# A Nanobody on the Glycine Cleavage H Protein: A Study in Side-Chain Fit

## The target and its site

The target was glycine cleavage system H protein 1 from *Pseudomonas aeruginosa*, a member of the family that carries reaction intermediates between the enzymes of glycine breakdown on a lipoyl arm. The binder was a nanobody, a single antibody domain that reads its target mainly through three loops, CDR1 to CDR3. Every structure described here, and every judgment of one variant against another, is a computed estimate, not a measurement.

Target sequence: MSKLRFTTDHEWLRQDDDGLLTVGITAYAQDALGDVVFVQLPELGEHAAGSEVAVLESVKAASNILMPLDGEVVAINDALPDAPELVNQDPLGEAWFFRFRPADAGAWEKLLDQAAYDRLLNANADA

Starting nanobody sequence: EVQLVESGGGLVQAGGSLRLSCVASGIDISDDAMAWYRQPPGNERDWVATILLGTINYADSVKGRFTVSRDNAKNTLYLQMNSLEPEDTATYYCWDINEDIWGQGTLVTVSS

Computed backbone of the complex, before any changes:
Amino acid sequence: MSKLRFTTDHEWLRQDDDGLLTVGITAYAQDALGDVVFVQLPELGEHAAGSEVAVLESVKAASNILMPLDGEVVAINDALPDAPELVNQDPLGEAWFFRFRPADAGAWEKLLDQAAYDRLLNANADA
Amino acid sequence: EVQLVESGGGLVQAGGSLRLSCVASGIDISDDAMAWYRQPPGNERDWVATILLGTINYADSVKGRFTVSRDNAKNTLYLQMNSLEPEDTATYYCWDINEDIWGQGTLVTVSS
């Protein structure tokens, strides 16, 4: 089973074969957004960490997905623009957003593991 | 002994600036996800900012006024606070999210 790692922007990453990372948003993030009605996916190619690479819009808000690490986007989930509700229905599965090759393979190990992400969520929940 | 120690708090007038430090000992925080939280008197602890790798996120209430940085050679996390307002009065804590270690806090009082 592939393990997940997380950013502080509530993105999950899954390590796939051949060093690719698959990216989506967490169950916490989709719940905070509400019903997603629009998804715009990144262009293929190089993106710097922290750049805005995708857009989500819900009935409540608009949000951006930030590139989690320096790397090259090599695939996008073409199903999401046609069925944005998948983001709410299956955020960790069918609603993956894009796959990319990280410029630094070691950066994966520096992301939050599940325990650290859960601690982040618990600390913010009391706010 | 493993600990985080915040310093740099104090009394400052509105519009002023302070720089907080969070010095780690017994652990290396260089690649860790770190955060600043604050607890206003009589209130719940509020999120201020989070840093992971090169990405820094700020609470809306502090964006543009506060800046997080770290100096890995000194094993230290910083919070530069500019344009301070009375509602910034709080005890400020740093947190190593990976290791789940909190500092004991440093008090910032902003007077009008």

Residues are numbered sequentially along each chain, not by an antibody scheme.

The starting nanobody was modelled against a mixed surface. Target helices supplied Lys110, Ala116, Arg119, Leu120, Ala123 and Asn124, while target loops supplied Thr8, Asp9 and Leu111. Binder Asp31 in CDR1 formed a salt bridge with target Lys110, and binder Leu53 in CDR2 lay against the same lysine. Framework Tyr37 touched target Ala123 and hydrogen-bonded to Asn124. The rest of the contact came from CDR2, near Thr8, and from CDR3, along the helices. This design was the first baseline.

## CDR2 and CDR3 along the helical face

The first variant combined Leu52Pro in CDR2 with Ile97Val in CDR3. It was strongly disfavored by the calculation, and the baseline stood. Leu52 had touched target Thr8 and Leu111; Pro52 kept only Thr8. Ile97 had rested on target Ala116, whereas Val97 met Leu112 instead, though its backbone still hydrogen-bonded to Arg119. Binder Asn57 also lost its hydrogen bond to Thr8. Reduced nonpolar contact may explain the result, but the two replacements cannot be separated.

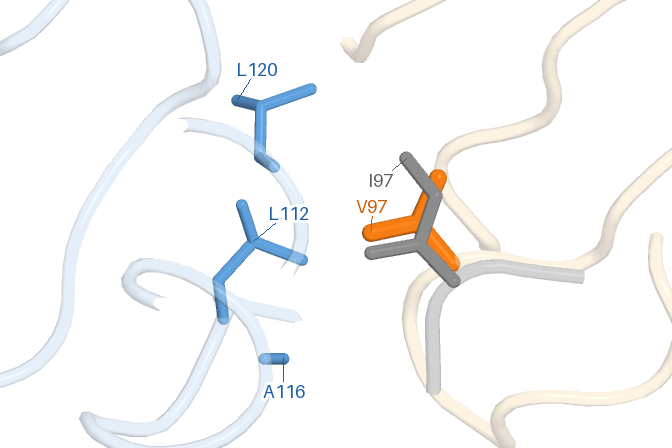
Ile97Val in CDR3, with the old side chain in gray, the new one in orange and target residues Leu112, Ala116 and Leu120 in blue. Dashes in these pictures mark polar contacts in a single prediction; only those that persist from model to model count as bonds in the text.

Asp100Glu, a single replacement in CDR3, underperformed the baseline in silico and was not kept. Asp100 had lain against target Arg119 without a modelled salt bridge. Glu100 kept that contact and added the salt bridge, so the contacts do not explain the result. The extra length of glutamate may have carried a cost that they do not show.

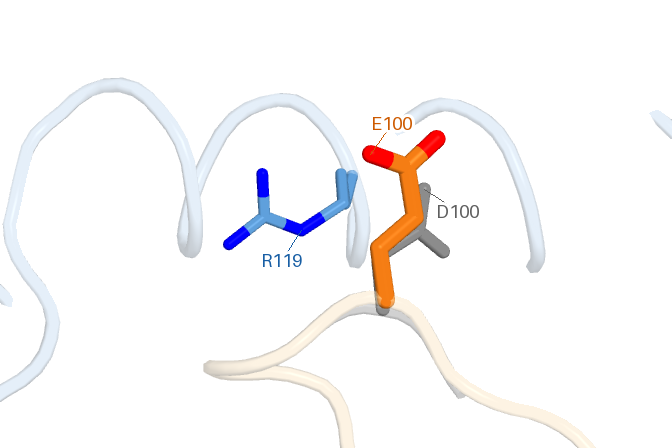
Asp100Glu in CDR3 beside target Arg119.

## The CDR2 edge at Thr8 and Asp9

Asn57Leu, in CDR2, outperformed the baseline in silico and became the new one. Asn57 had hydrogen-bonded to target Thr8 and Asp9. Leu57 gave up both bonds and packed against the same two residues. Presumably the added nonpolar contact more than repaid the lost polar ones, even beside a charged aspartate.

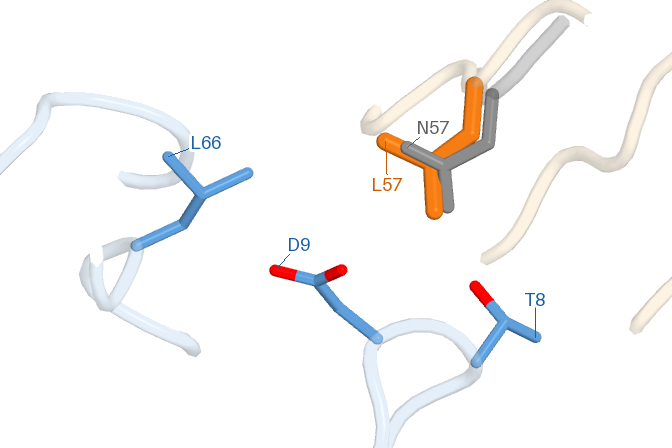
Asn57Leu in CDR2, near target residues Thr8, Asp9 and Leu66.

## CDR3 beside Ala116 and Arg119

With Leu57 in place, Asp100Gly was neither favored nor disfavored by the calculation, and the baseline was retained. Glycine has no side chain to speak of, and only a trace of the contact with target Arg119 survived. Binder Glu44 gained contact with target Ala127 and binder Ile97 with Leu120, while Leu57 lost Thr8. These shifts may have offset one another; at the least, the Asp100 contact seems to have been worth little.

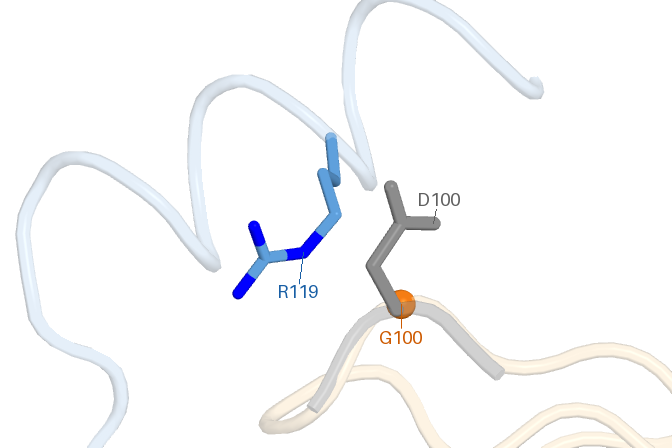
Asp100Gly in CDR3 beside target Arg119.

Ile97Phe, made alone, was heavily disfavored, and the baseline did not change. Ile97 had packed against target Ala116, with its backbone hydrogen-bonded to Arg119. For Phe97 the model gave no reliable placement, so there are no new contacts to compare. The larger aromatic ring may simply have been too bulky for this spot.

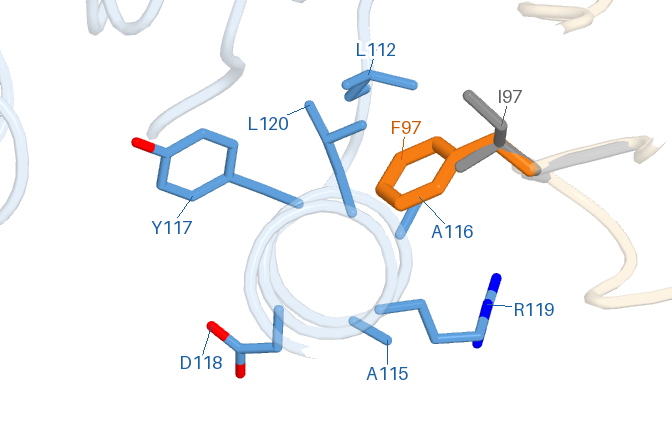
Ile97Phe in CDR3, laid onto the earlier design's pose, near target residues Ala116, Arg119 and Leu120.

Another variant joined Thr50His in CDR2 to Ile97Gln in CDR3. It fell far short of the baseline in silico and was set aside. Thr50 had touched target Thr8, and Ile97 had kept its place on Ala116; neither new side chain could be positioned with confidence. Putting a polar glutamine where isoleucine had met an alanine is a plausible cause, but the histidine may have contributed.

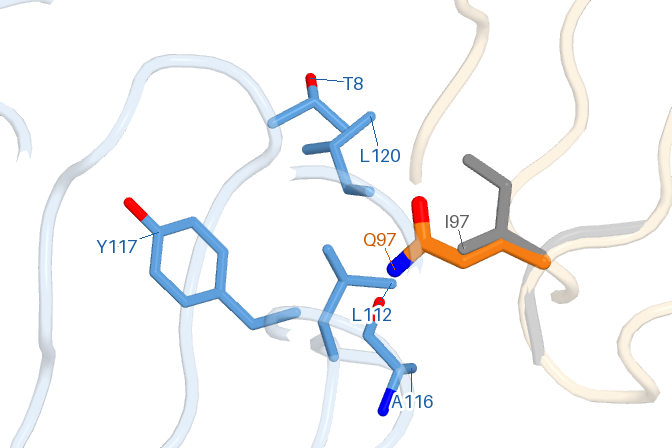
Ile97Gln in CDR3, laid onto the earlier design's pose, near target residues Leu112, Ala116 and Leu120.

Ile97Val was then paired with Asp100Glu, both in CDR3. The calculation disfavored this variant by a wide margin, leaving the baseline as it was. The original pair had contacted target Ala116 and Arg119, but the modelled complex was too uncertain to show what replaced those contacts. Valine's smaller side chain may have filled the site less well, although the pair does not isolate its effect from that of glutamate.

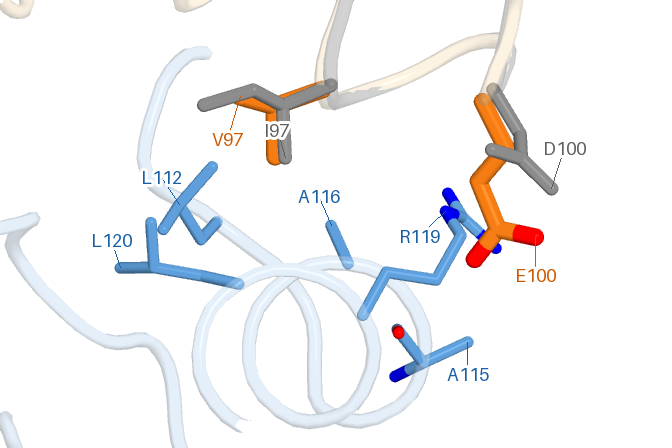
Ile97Val and Asp100Glu in CDR3, laid onto the earlier design's pose, near target residues Ala116 and Arg119.

At the neighboring CDR3 position, Asn98Gln was favored by the calculation and was carried forward. Asn98 had contributed a hydrogen bond from its backbone to target Arg119. Gln98 preserved it, while its side chain added a hydrogen bond to the backbone of Lys110 and packed against Leu112. Binder Leu52 also gained contact with Leu111. The longer amide side chain probably helped by reaching polar and nonpolar partners at once.

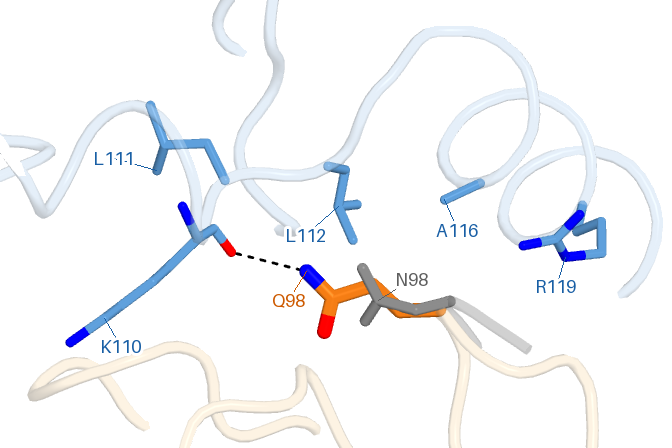
Asn98Gln in CDR3, near target residues Lys110, Leu112 and Arg119.

## CDR2 beside Gly50

Two adjacent CDR2 replacements, Thr55Ile and Ile56Thr, were made together. The variant outperformed the baseline in silico and took its place. The Thr55 side chain had hydrogen-bonded to the backbone of target Gly50 and packed against that residue. Ile55 lost the bond but spread its contact over Ala49, Gly50 and Pro68. Position 56 had no steady target contact before or after, and binder Leu52 lost contact with Thr7 and Leu111. The larger nonpolar surface at position 55 is the likelier source of the gain, though the pair was never split.

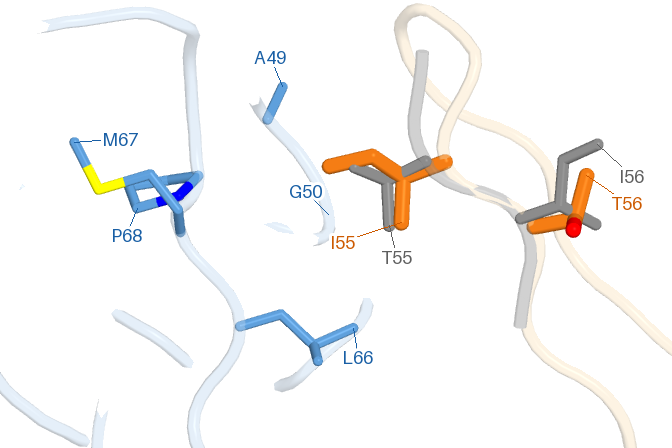
Thr55Ile and Ile56Thr in CDR2, near target residues Ala49, Gly50 and Pro68.

## Trp95 and the target helix

Trp95Leu and Asp100Asn, both in CDR3, formed a variant that underperformed the baseline, so neither was kept. Trp95 had covered target Arg119, Leu120 and Ala123; Leu95 retained only a marginal contact with Ala123. Asn100 still lay against Arg119. New contacts from binder Ile97 to Leu120 and from binder Trp102 to Ala123 did not make up the difference. The loss of the broad aromatic surface is a reasonable explanation, but not an isolated one.

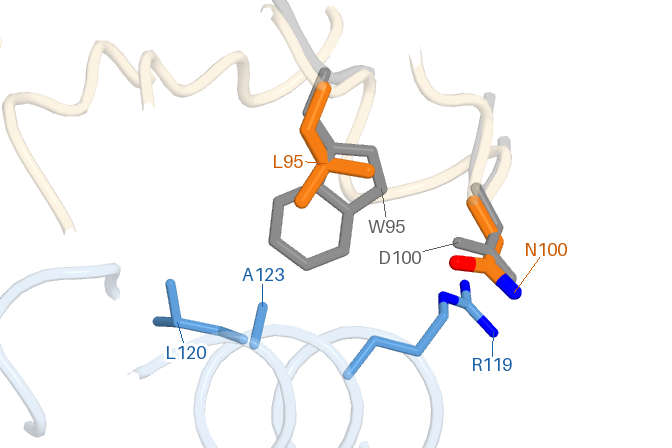
Trp95Leu and Asp100Asn in CDR3, near target residues Arg119, Leu120 and Ala123.

Trp95Asp changed that position alone, and it too was disfavored by the calculation; the baseline held. Asp95 had no steady contact with the target, so all three of tryptophan's partners were given up. Elsewhere, binder Trp47 reached Asn124, Leu52 reached Thr7 and Ile97 reached Leu120. A small charged side chain probably could not replace tryptophan's broad contact, even with Arg119 nearby.

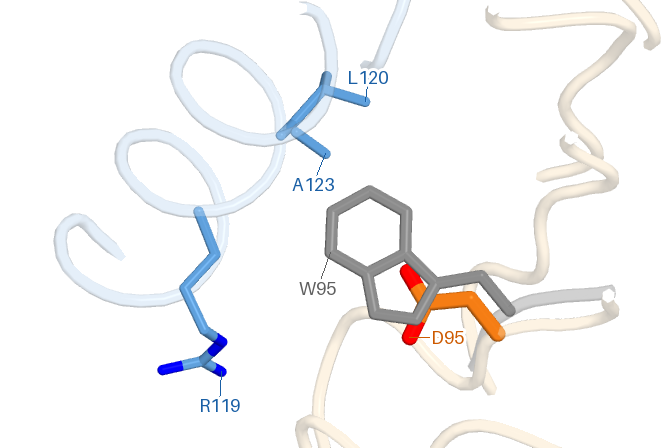
Trp95Asp in CDR3, near target residues Arg119, Leu120 and Ala123.

## CDR2 and CDR3 in combination

Ile55Arg in CDR2 and Ile97Leu in CDR3 were tried as a pair. The result was far below the baseline in silico, and the pair was dropped. Arg55 exchanged contact with target Ala49, Gly50 and Pro68 for salt bridges to Asp9 and Glu11 and packing against Leu66. Leu97 left Ala116 for Leu112 and Leu120 while keeping its backbone hydrogen bond to Arg119, and binder Gln98 lost Leu112. The new salt bridges evidently did not compensate for whatever was lost, and the blame cannot be divided between the two replacements.

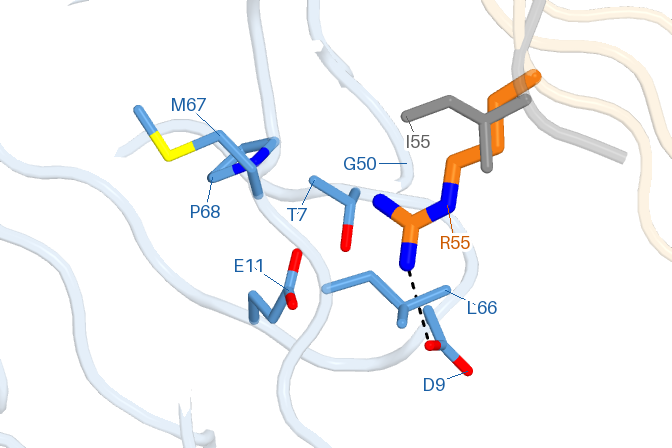
Ile55Arg in CDR2, near target residues Asp9, Glu11, Gly50, Leu66 and Pro68.

Leu57Pro in CDR2 with Ile97Asn in CDR3 was likewise strongly disfavored, and the baseline remained in force. Leu57 had packed against target Thr8 and Asp9, and Ile97 against Ala116. No dependable arrangement was modelled for either new residue. Both replacements reduced nonpolar side-chain surface, which may account for the outcome without showing which mattered more.

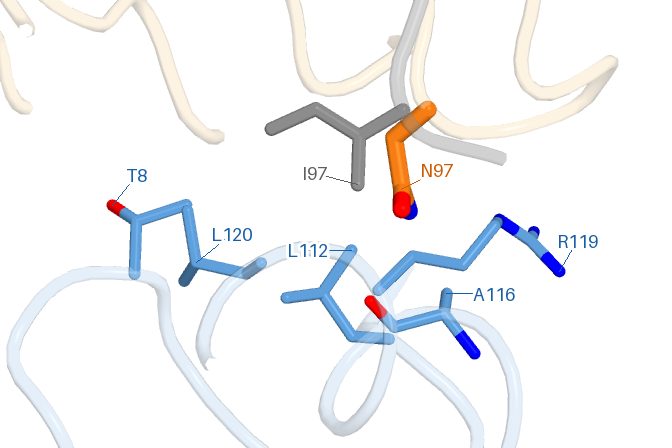
Ile97Asn in CDR3, laid onto the earlier design's pose, near target residues Leu112, Ala116 and Arg119.

Ile55Trp in CDR2 and Asp100Glu in CDR3 made a variant that the calculation placed far behind the baseline, which was kept. Trp55 touched more of the target than Ile55 had: Thr7, Asp9, Ala49, Gly50 and Leu66, though no longer Pro68. Glu100 again added a salt bridge to Arg119. Contacts alone therefore do not explain the drop. The bulk of tryptophan may have been costly, but glutamate was also present.

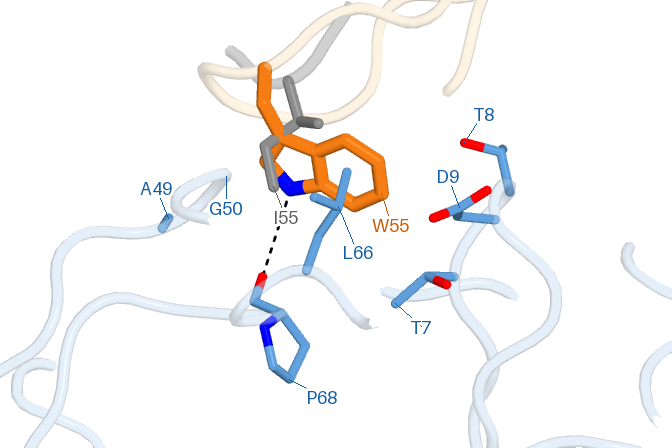
Ile55Trp in CDR2, near target residues Thr7, Asp9, Ala49, Gly50 and Leu66.

Leu57Met in CDR2 and Asp100Thr in CDR3 also underperformed by a large margin, and the baseline passed on unchanged. Met57 kept target Asp9 but lost Thr8. Thr100 still lay against Arg119, and binder Glu44 gained contact with Ala127. The lost Thr8 contact is a possible cause, yet it seems small beside the size of the drop, and the pair leaves the source open.

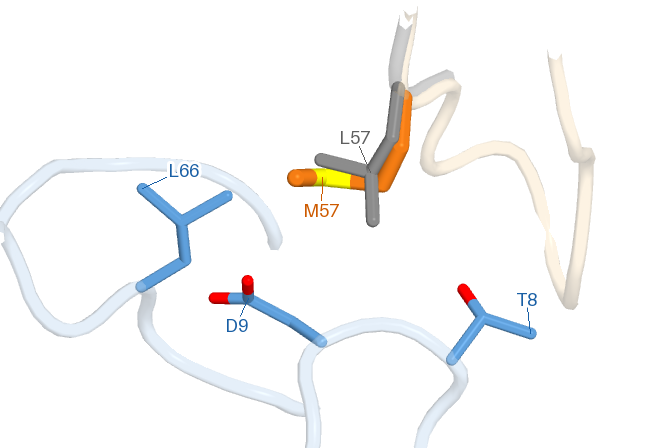
Leu57Met in CDR2, near target residues Thr8, Asp9 and Leu66.

## Residue 98 of CDR3

Gln98Tyr, a single replacement, was strongly disfavored by the calculation and was not adopted. Gln98 had joined its side chain to the backbone of target Lys110 and packed against Leu112. Tyr98 lost both interactions and met Asp113 instead, although the backbone hydrogen bond to Arg119 survived. The bulkier aromatic side chain probably could not take over glutamine's two roles.

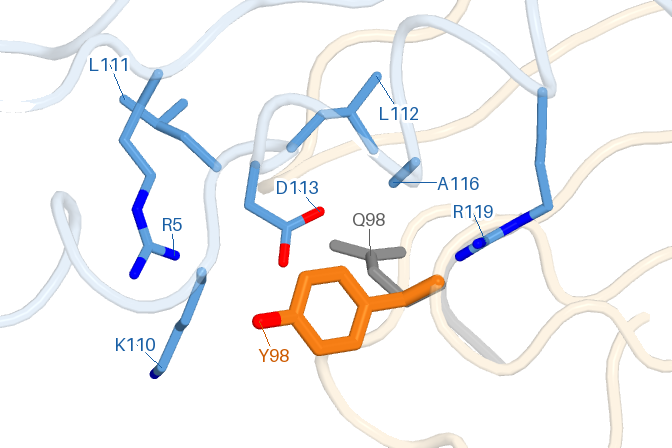
Gln98Tyr in CDR3, near target residues Lys110, Leu112, Asp113 and Arg119.

## The final complex

The best design overall was the baseline carrying Asn57Leu, Asn98Gln, Thr55Ile and Ile56Thr. It was favored over the starting nanobody by a large margin in silico, and its interface was modelled with confidence.

Final nanobody sequence: EVQLVESGGGLVQAGGSLRLSCVASGIDISDDAMAWYRQPPGNERDWVATILLGITLYADSVKGRFTVSRDNAKNTLYLQMNSLEPEDTATYYCWDIQEDIWGQGTLVTVSS

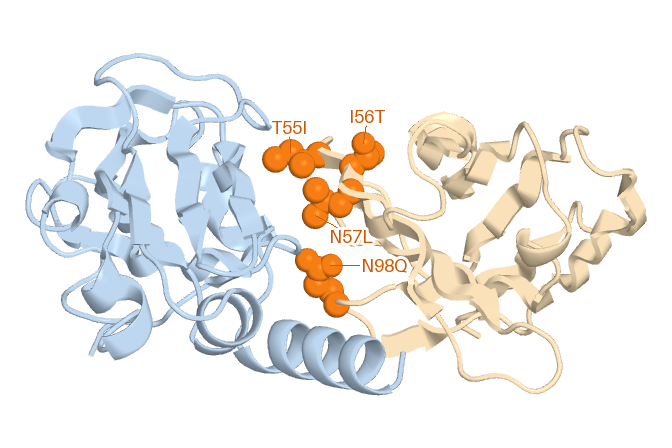
The whole final complex, with the target in pale blue, the binder in pale orange and the side chains that differ from the start as orange spheres.

## What this target wants from a binder

The predictions favor a nonpolar CDR2 edge. At position 57, leucine against target Thr8 and Asp9 was preferred to asparagine; proline and methionine fared badly, but only in pairs. At position 55, isoleucine suited the patch formed by Ala49, Gly50 and Pro68, with the caveat that it arrived together with Ile56Thr. Arginine and tryptophan there appeared only in disfavored pairs, so extra charge or bulk is a risk, not a proven fault.

In CDR3, position 97 was the least tolerant. Isoleucine against Ala116 was never improved upon: phenylalanine failed alone, and valine, leucine, glutamine and asparagine failed in company. Position 95 called for a broad aromatic side chain over Arg119, Leu120 and Ala123. Position 98 favored a flexible amide long enough to reach the Lys110 backbone and Leu112, and not a tyrosine.

Position 100 carried less weight, since glycine matched aspartate. Glutamate there was disfavored even with a salt bridge to Arg119, a reminder that an added contact is not always a predicted gain. Binder Asp31, Tyr37 and Leu53 kept their modelled contacts with Lys110, Ala123 and Asn124 in the final design. They were never varied, so keeping them is prudent, but their importance remains untested.